Designing a nanobody against the allergen Tha p 1

The target is Tha p 1, an allergen of the pine processionary caterpillar, Thaumetopoea pityocampa: GETYSDKYDTIDVNEVLQSERLLKGYVECLLDKGRCTPDGKELKDTLPDALEHECSKCTEKQKSGADTVIRHLVNKRPELWKELAVKYDPENIYQERYKDRLESVKEH

The starting binder is a 119-residue nanobody: EVQLVESGGGVVQPGGSLRLSCAASGFTFSEYYMSWVRQAPGKGPEWVSWITAYEGTAFYADSVKGRFTISRDNSKNTLYLQMNSLRPEDTALYYCATDGGTGAEFDSSSQGTLVTVSS

Backbone model:
């Protein structure tokens, strides 16, 4: 159907999250502070549409991966979460729109 | 210092196979994304294949998908490219590069090994 490409769905997001160098590299790609790998470019190009439509065009692996990444950033790397939010959600529209989901991923 | 040394190039007939190797040193090989890039005469560099860190997930340019296989052996710090069903248009200088999986440029690349496919 109407889903984003599944070309990069085999990438293990947990491997990225456990590596400071890899995680920071993807973040720098998304912030336009560095070059993107092909999958990072795909992520950067699709992220605004996914935010607007609650990942409705995401494959199931992409939804699961996004959940894993968001949980990590919110709970373990809030400084990176904040930098990304400044760029992609500067008016706090999506964090407010999806606040119940964001609250459910936070660990206390 | 980061060093990448490739080998395995040569002359082969269409339909033939070659296996390229790239020996890496000077960095924690298993933690880096790695790439094979080729440059045909008179053309700019073309990304051929790319493999992620650790055990690695492989990706390919459409022009080589199904014919080339990238792999890595982290215990030997070595990257491989198995090239099957070679075509004259695969003729190029092939080199490996560290593709940091990040916004980094290729930090280092090998000198290149020439692959010539002709009858």
């Amino acid at each position: 159907g109407e889903t984003y490409s599944d070309k990069y769905d085999t990438i293990d997001v947990n491997e990225v999250l456990q590596s400071e160098r890899l995680l920071k590299g993807y973040v720098e790609c998304l912030l336009d502070k560095g070059r993107c790998t092909p999958d990072g470019k795909e992520l950067k190009d699709t992220l605004p549409d996914a935010l607007e439509h609650e990942c409705s065009k995401c494959t199931e692996k992409q939804k699961s991966g996004a959940d894993t990444v968001i949980r990590h950033l919110v709970n373990k790397r809030p400084e990176l979460w904040k930098e990304l939010a400044v760029k992609y959600d500067p008016e706090n529209i999506y964090q407010e729109r999806y606040k119940d989901r964001l609250e459910s991923v936070k660990e206390h | 210092e980061v060093q990448l040394v490739e080998s395995g190039g040569g002359v082969v007939q269409p339909g033939g196979s070659l296996r390229l190797s790239c020996a890496a040193s000077g960095f924690t090989f298993s933690e880096y994304y790695m790439s094979w890039v080729r440059q045909a005469p008179g053309k700019g560099p073309e990304w051929v294949s790319w493999i992620t860190a650790y055990e690695g997930t492989a990706f390919y340019a459409d022009s080589v998908k199904g014919r080339f296989t990238i792999s890595r052996d982290n215990s030997k710090n070595t990257l491989y490219l198995q090239m099957n069903s070679l075509r004259p248009e695969d003729t190029a200088l092939y080199y490996c590069a560290t593709d940091g999986g990040t916004g980094a440029e290729f930090d280092s690349s090998s000198q290149g090994t020439l692959v010539t496919v002709s009858s």

The site combines helical target residues, including E15, R21, L22, Y26, P38 and D39, with loop residues such as Y8, I11, R35 and T37. It offers both nonpolar surface and charged groups. Numbering runs sequentially along each chain, with no antibody scheme. All structures and outcomes here are computed predictions, and none comes from an experiment.

In the binder's first binding loop, CDR1, E31 makes a backbone hydrogen bond to target R21, and Y32 rests against the same arginine. Binder Y33 lies against target L22, Y26 and T37 and hydrogen-bonds to Y26. Around CDR2, W50 covers target Y8, I11, P38 and D39, while F59 meets Y8 and I11, T52 meets I11, and Y54 meets E15. In CDR3, G103 bonds backbone to backbone with target R35.

Each variant is built on and compared with the reference, the best design so far, initially this starting sequence.

1. E31→Y/G100→N/A104→Y, spanning CDR1 and CDR3, ranks far worse. In the reference, E31 has its backbone bond to target R21, while G100 and A104 only graze target R21 and R35, respectively. The variant cannot be placed reliably on the target. Larger side chains may crowd CDR3, but no single swap can be blamed.

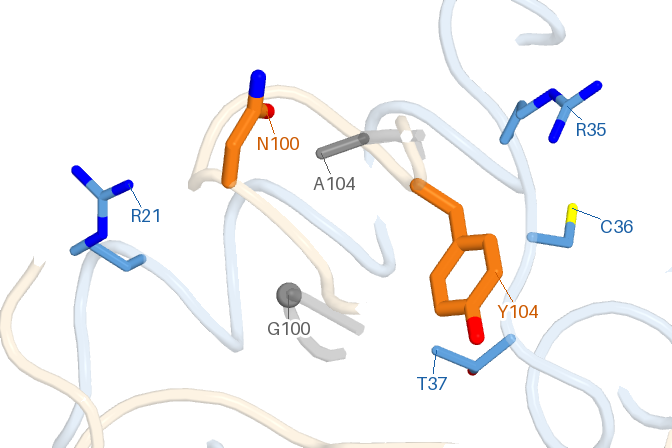
A104→Y and G100→N near target R21, R35, C36 and T37, with old side chains in gray, new ones in orange and target residues in blue. Throughout, dashed lines are the polar contacts of just the one model drawn; some don't hold up in repeat predictions, and the text doesn't count them.

2. With A104→D alone, the ranking is about the same. The aspartate forms a salt bridge with target R21 and a backbone hydrogen bond to R35, and CDR2 gains contacts with target E15, Q18 and S19. An acid looks well suited to these arginines, so the contacts do not explain the lack of benefit. The reference stays.

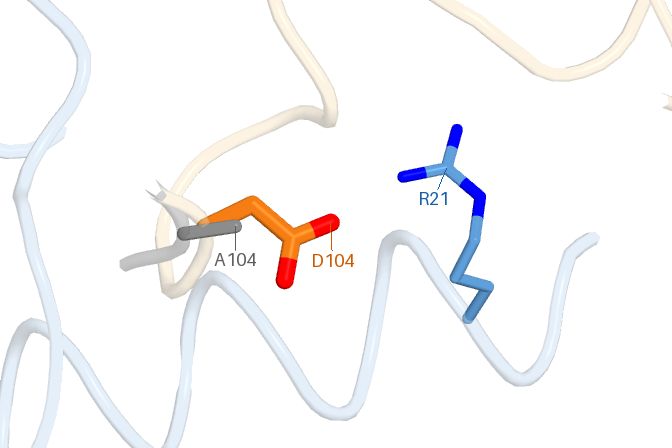
A104→D beside target R21.

3. W50→Y/G101→H, in CDR2 and CDR3, comes out roughly level and is not kept. Y50 retains target P38 and hydrogen-bonds to D39, but gives up Y8 and I11. Where glycine hardly reached the target, H101 lies against G25, Y26, C36 and T37, bonding to T37 and the Y26 backbone. The binder shifts, bringing its framework residue W47 onto target R35 through T37, while E31 loses its bond to target R21 and Y33 leaves target Y26. Gains and losses may cancel.

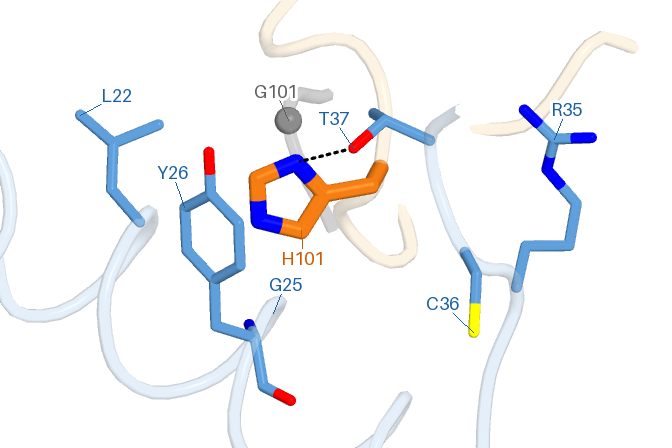
G101→H among target L22, G25, Y26, R35, C36 and T37.

4. Y33→F/W50→Y, changing aromatics in CDR1 and CDR2, is expected neither to help nor to hurt. Without its hydroxyl, residue 33 loses the bond to target Y26 and, in a shifted pose, contacts I11, E15, V16 and L22. Y50 leaves the tryptophan's patch to bond with target Y26 and touch T37. Binder T52 gains a bond to target E15, and D99 a salt bridge to R21. The rearrangement seems an even trade, and the reference is unchanged.

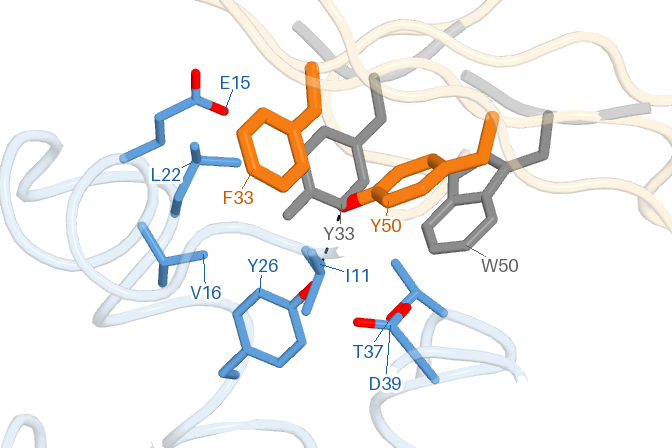
Y33→F/W50→Y with target I11, E15, V16, L22, Y26, T37 and D39.

5. W50→S/F59→Y/G103→L ranks far worse. The swaps alter both binder rings that cover target Y8 and I11, along with the CDR3 glycine bonded to target R35. No dependable pose emerges, but serine is plausibly too small to replace tryptophan's broad nonpolar face.

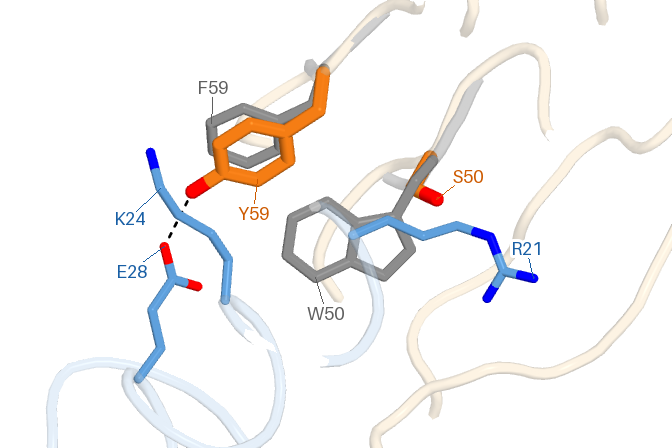
W50→S and F59→Y with target R21, K24 and E28, the old binder overlaid on the new pose.

6. F59→Y/G103→L, with W50 left intact, ranks worse, again with an uncertain pose. The milder drop suggests that serine at 50 added to the previous loss. A new hydroxyl may be unwelcome beside target Y8 and I11, or leucine may disfavor the backbone shape that lets G103 reach target R35. This pair cannot separate those explanations.

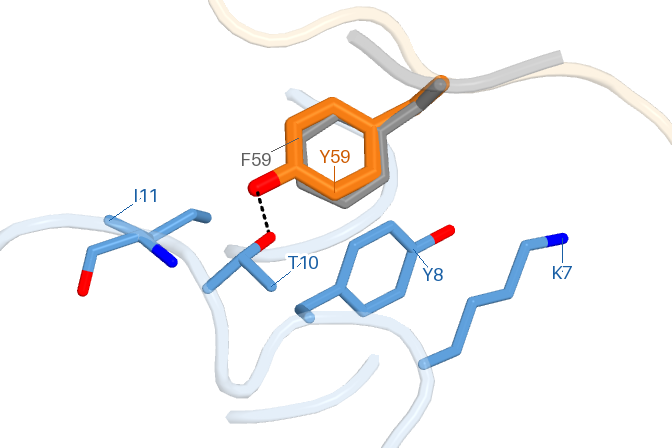
F59→Y near target K7, Y8, T10 and I11.

7. W50→V/G101→N/G103→D is expected to hurt. It removes the large CDR2 ring and puts polar side chains on two CDR3 glycines, and the resulting placement is too uncertain to read. Lost aromatic coverage or reduced loop flexibility could each be responsible.

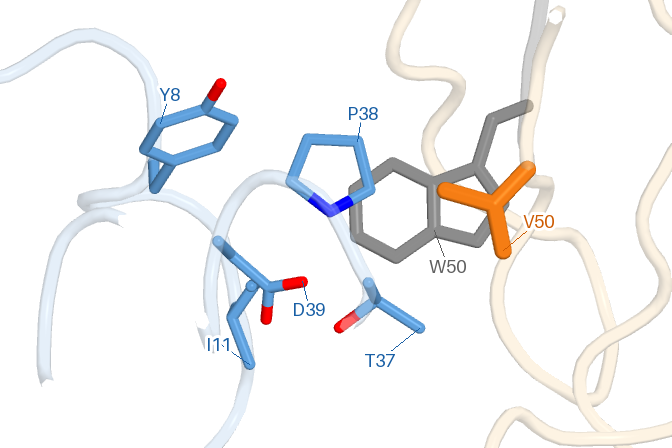
W50→V facing target Y8, I11, T37, P38 and D39.

8. The single CDR2 swap T57→L ranks worse, so the starting design remains the reference. Threonine only brushes target T10, and the leucine variant has no trustworthy pose. A larger, purely nonpolar side chain may fit poorly at this polar edge.

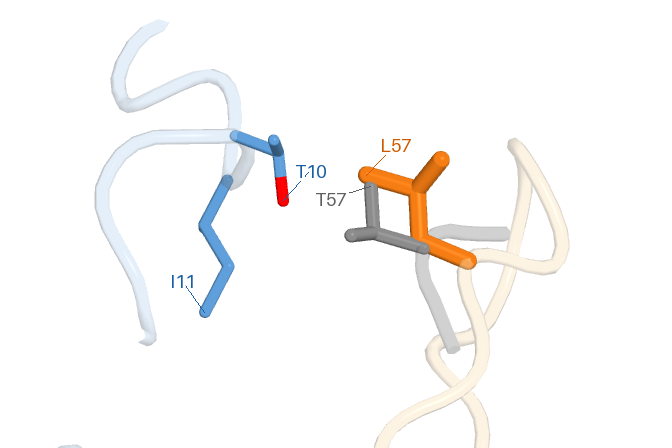
T57→L near target T10 and I11.

9. G101→F, in CDR3, ranks slightly better and becomes the reference. Glycine made only glancing contact with target R21 and T37, whereas the ring settles against L22, G25, Y26 and T37. Covering this largely nonpolar patch probably helps. Binder W47 also reaches target T37, though Y33 loses its hydrogen bond to target Y26, which may limit the gain.

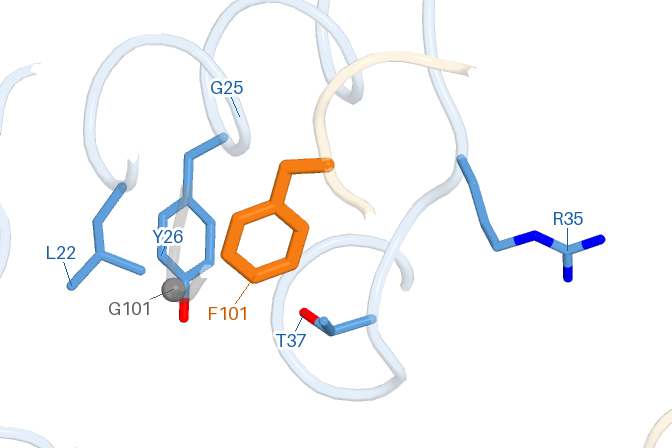
G101→F with target L22, G25, Y26, R35 and T37, the old binder overlaid on the new pose.

10. E55→S/T57→N leaves the ranking essentially unchanged and is not carried forward. E55 had no steady partner, but S55 hydrogen-bonds to target E15, as do the backbones of binder A53 and Y54. N57 sits closer against target T10 and bonds to its backbone, and binder T102 bonds to the backbone of target C36. However, the pose shifts, pulling W47 off target T37 and W50 off P38, perhaps offsetting the new bonds.

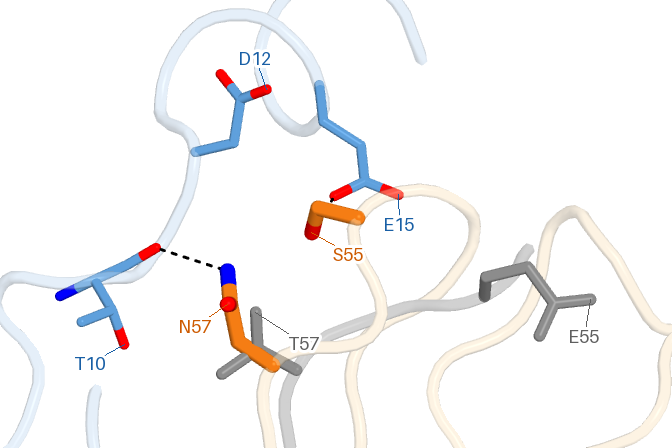
E55→S/T57→N beside target T10, D12 and E15.

11. A53→S/F101→G ranks worse, and the reference keeps its phenylalanine. A53, in CDR2, scarcely met target E15, while F101 covered the patch around target L22 and Y26. Removing the ring is a likely cost, but the pose is unresolved and the serine may contribute too.

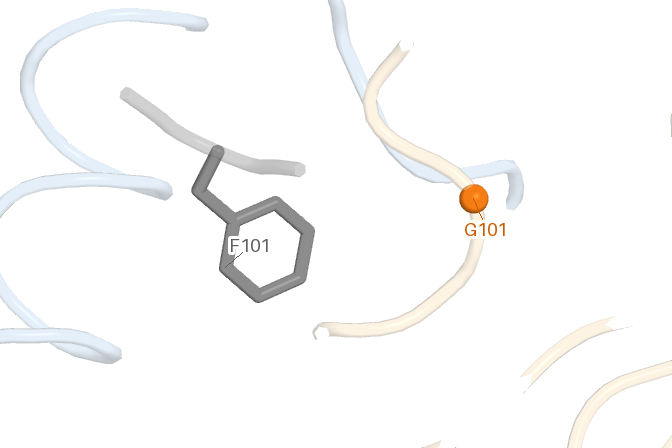
F101→G, with the old binder overlaid on the new pose and no target residue close enough to draw.

12. Y54→R/E55→S/T102→S ranks far better, and all three swaps enter the reference. In CDR2, Y54 had only skimmed target E15 in the outgoing reference. Now R54 bonds to it through the backbone, and S55 through both backbone and side chain. Replacing E55 may also relieve repulsion between glutamates. In CDR3, residue 102 stays peripheral, trading faint contact with target E28 and G34 for faint contact with R21. Binder Y33 regains its bond to target Y26 and rests on T37, which W47 leaves, and binder T57 settles against target T10. The grip on E15 is a plausible cause, but no swap is isolated, and S55 also appeared in variant 10 without a net gain.

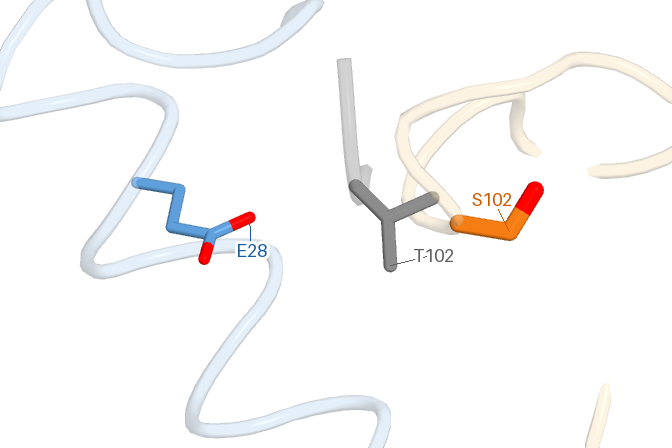
T102→S near target E28.

13. F101→G, now on its own, ranks far worse and is dropped. The ring's contacts with target L22, G25, Y26 and T37 give way to marginal ones with R21, G25 and E28. Binder D99 picks up target R21, R35 and T37, but E31, Y33 and T57 each lose a contact. This isolates the value of F101, which seems to support the wider interface in this design.

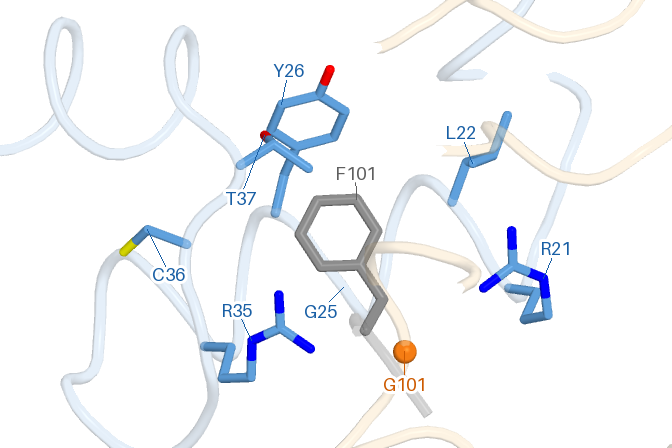
F101→G among target R21, L22, G25, Y26, R35, C36 and T37.

14. S102→Q/E105→Q, both in CDR3, is expected to help slightly and becomes the reference. The old residues were barely within reach of target R21 and R35. Now Q102 hydrogen-bonds to the R21 backbone and Q105 to R35. Glutamine's long, neutral amide side chain may suit these edges, though the two swaps' contributions cannot be separated.

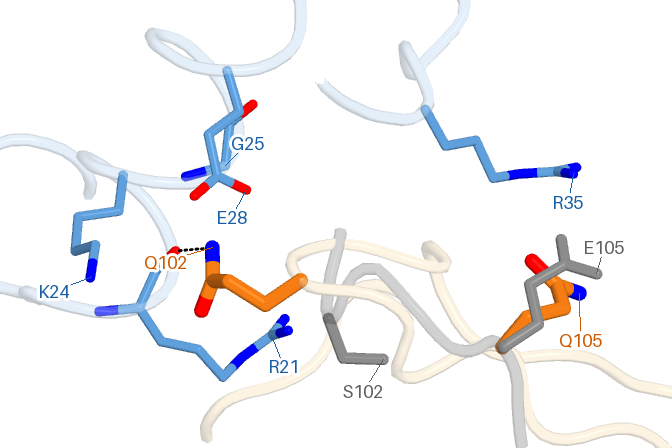
S102→Q/E105→Q with target R21, K24, G25, E28 and R35.

The best design overall is variant 14, which carries Y54→R/E55→S/G101→F/T102→Q/E105→Q relative to the start. It ranks far better than the starting nanobody, and its predicted interface is confident.

Its sequence is: EVQLVESGGGVVQPGGSLRLSCAASGFTFSEYYMSWVRQAPGKGPEWVSWITARSGTAFYADSVKGRFTISRDNSKNTLYLQMNSLRPEDTALYYCATDGFQGAQFDSSSQGTLVTVSS

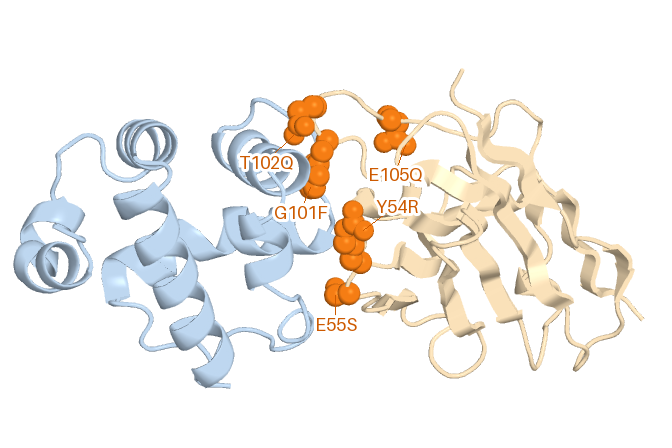
The whole final complex, with the target in pale blue, the binder in pale orange and side chains that differ from the start as orange spheres.

For this site, the predictions favor an aromatic core. Binder F101 and Y33 cover the surface around target L22, Y26 and T37, while W50 and F59 cover target Y8 and I11. Phenylalanine at 101 has the most direct support, with a slight gain when added alone and a large loss when later removed alone.

Around that core, they favor polar partners: the backbone at 54 and a serine at 55 for target E15, threonine at 57 beside T10, and glutamines at 102 and 105 for R21 and R35. Target R21 is also held by binder E31, Y32 and a salt bridge from D99.

They disfavor glycine at 101 and leucine at 57. Variants that put a small residue at 50 or replace G103 also rank worse, although those swaps only occur alongside others. Extra hydrogen bonds or salt bridges are not enough in themselves to raise a design's predicted standing, especially when existing contacts are lost in exchange.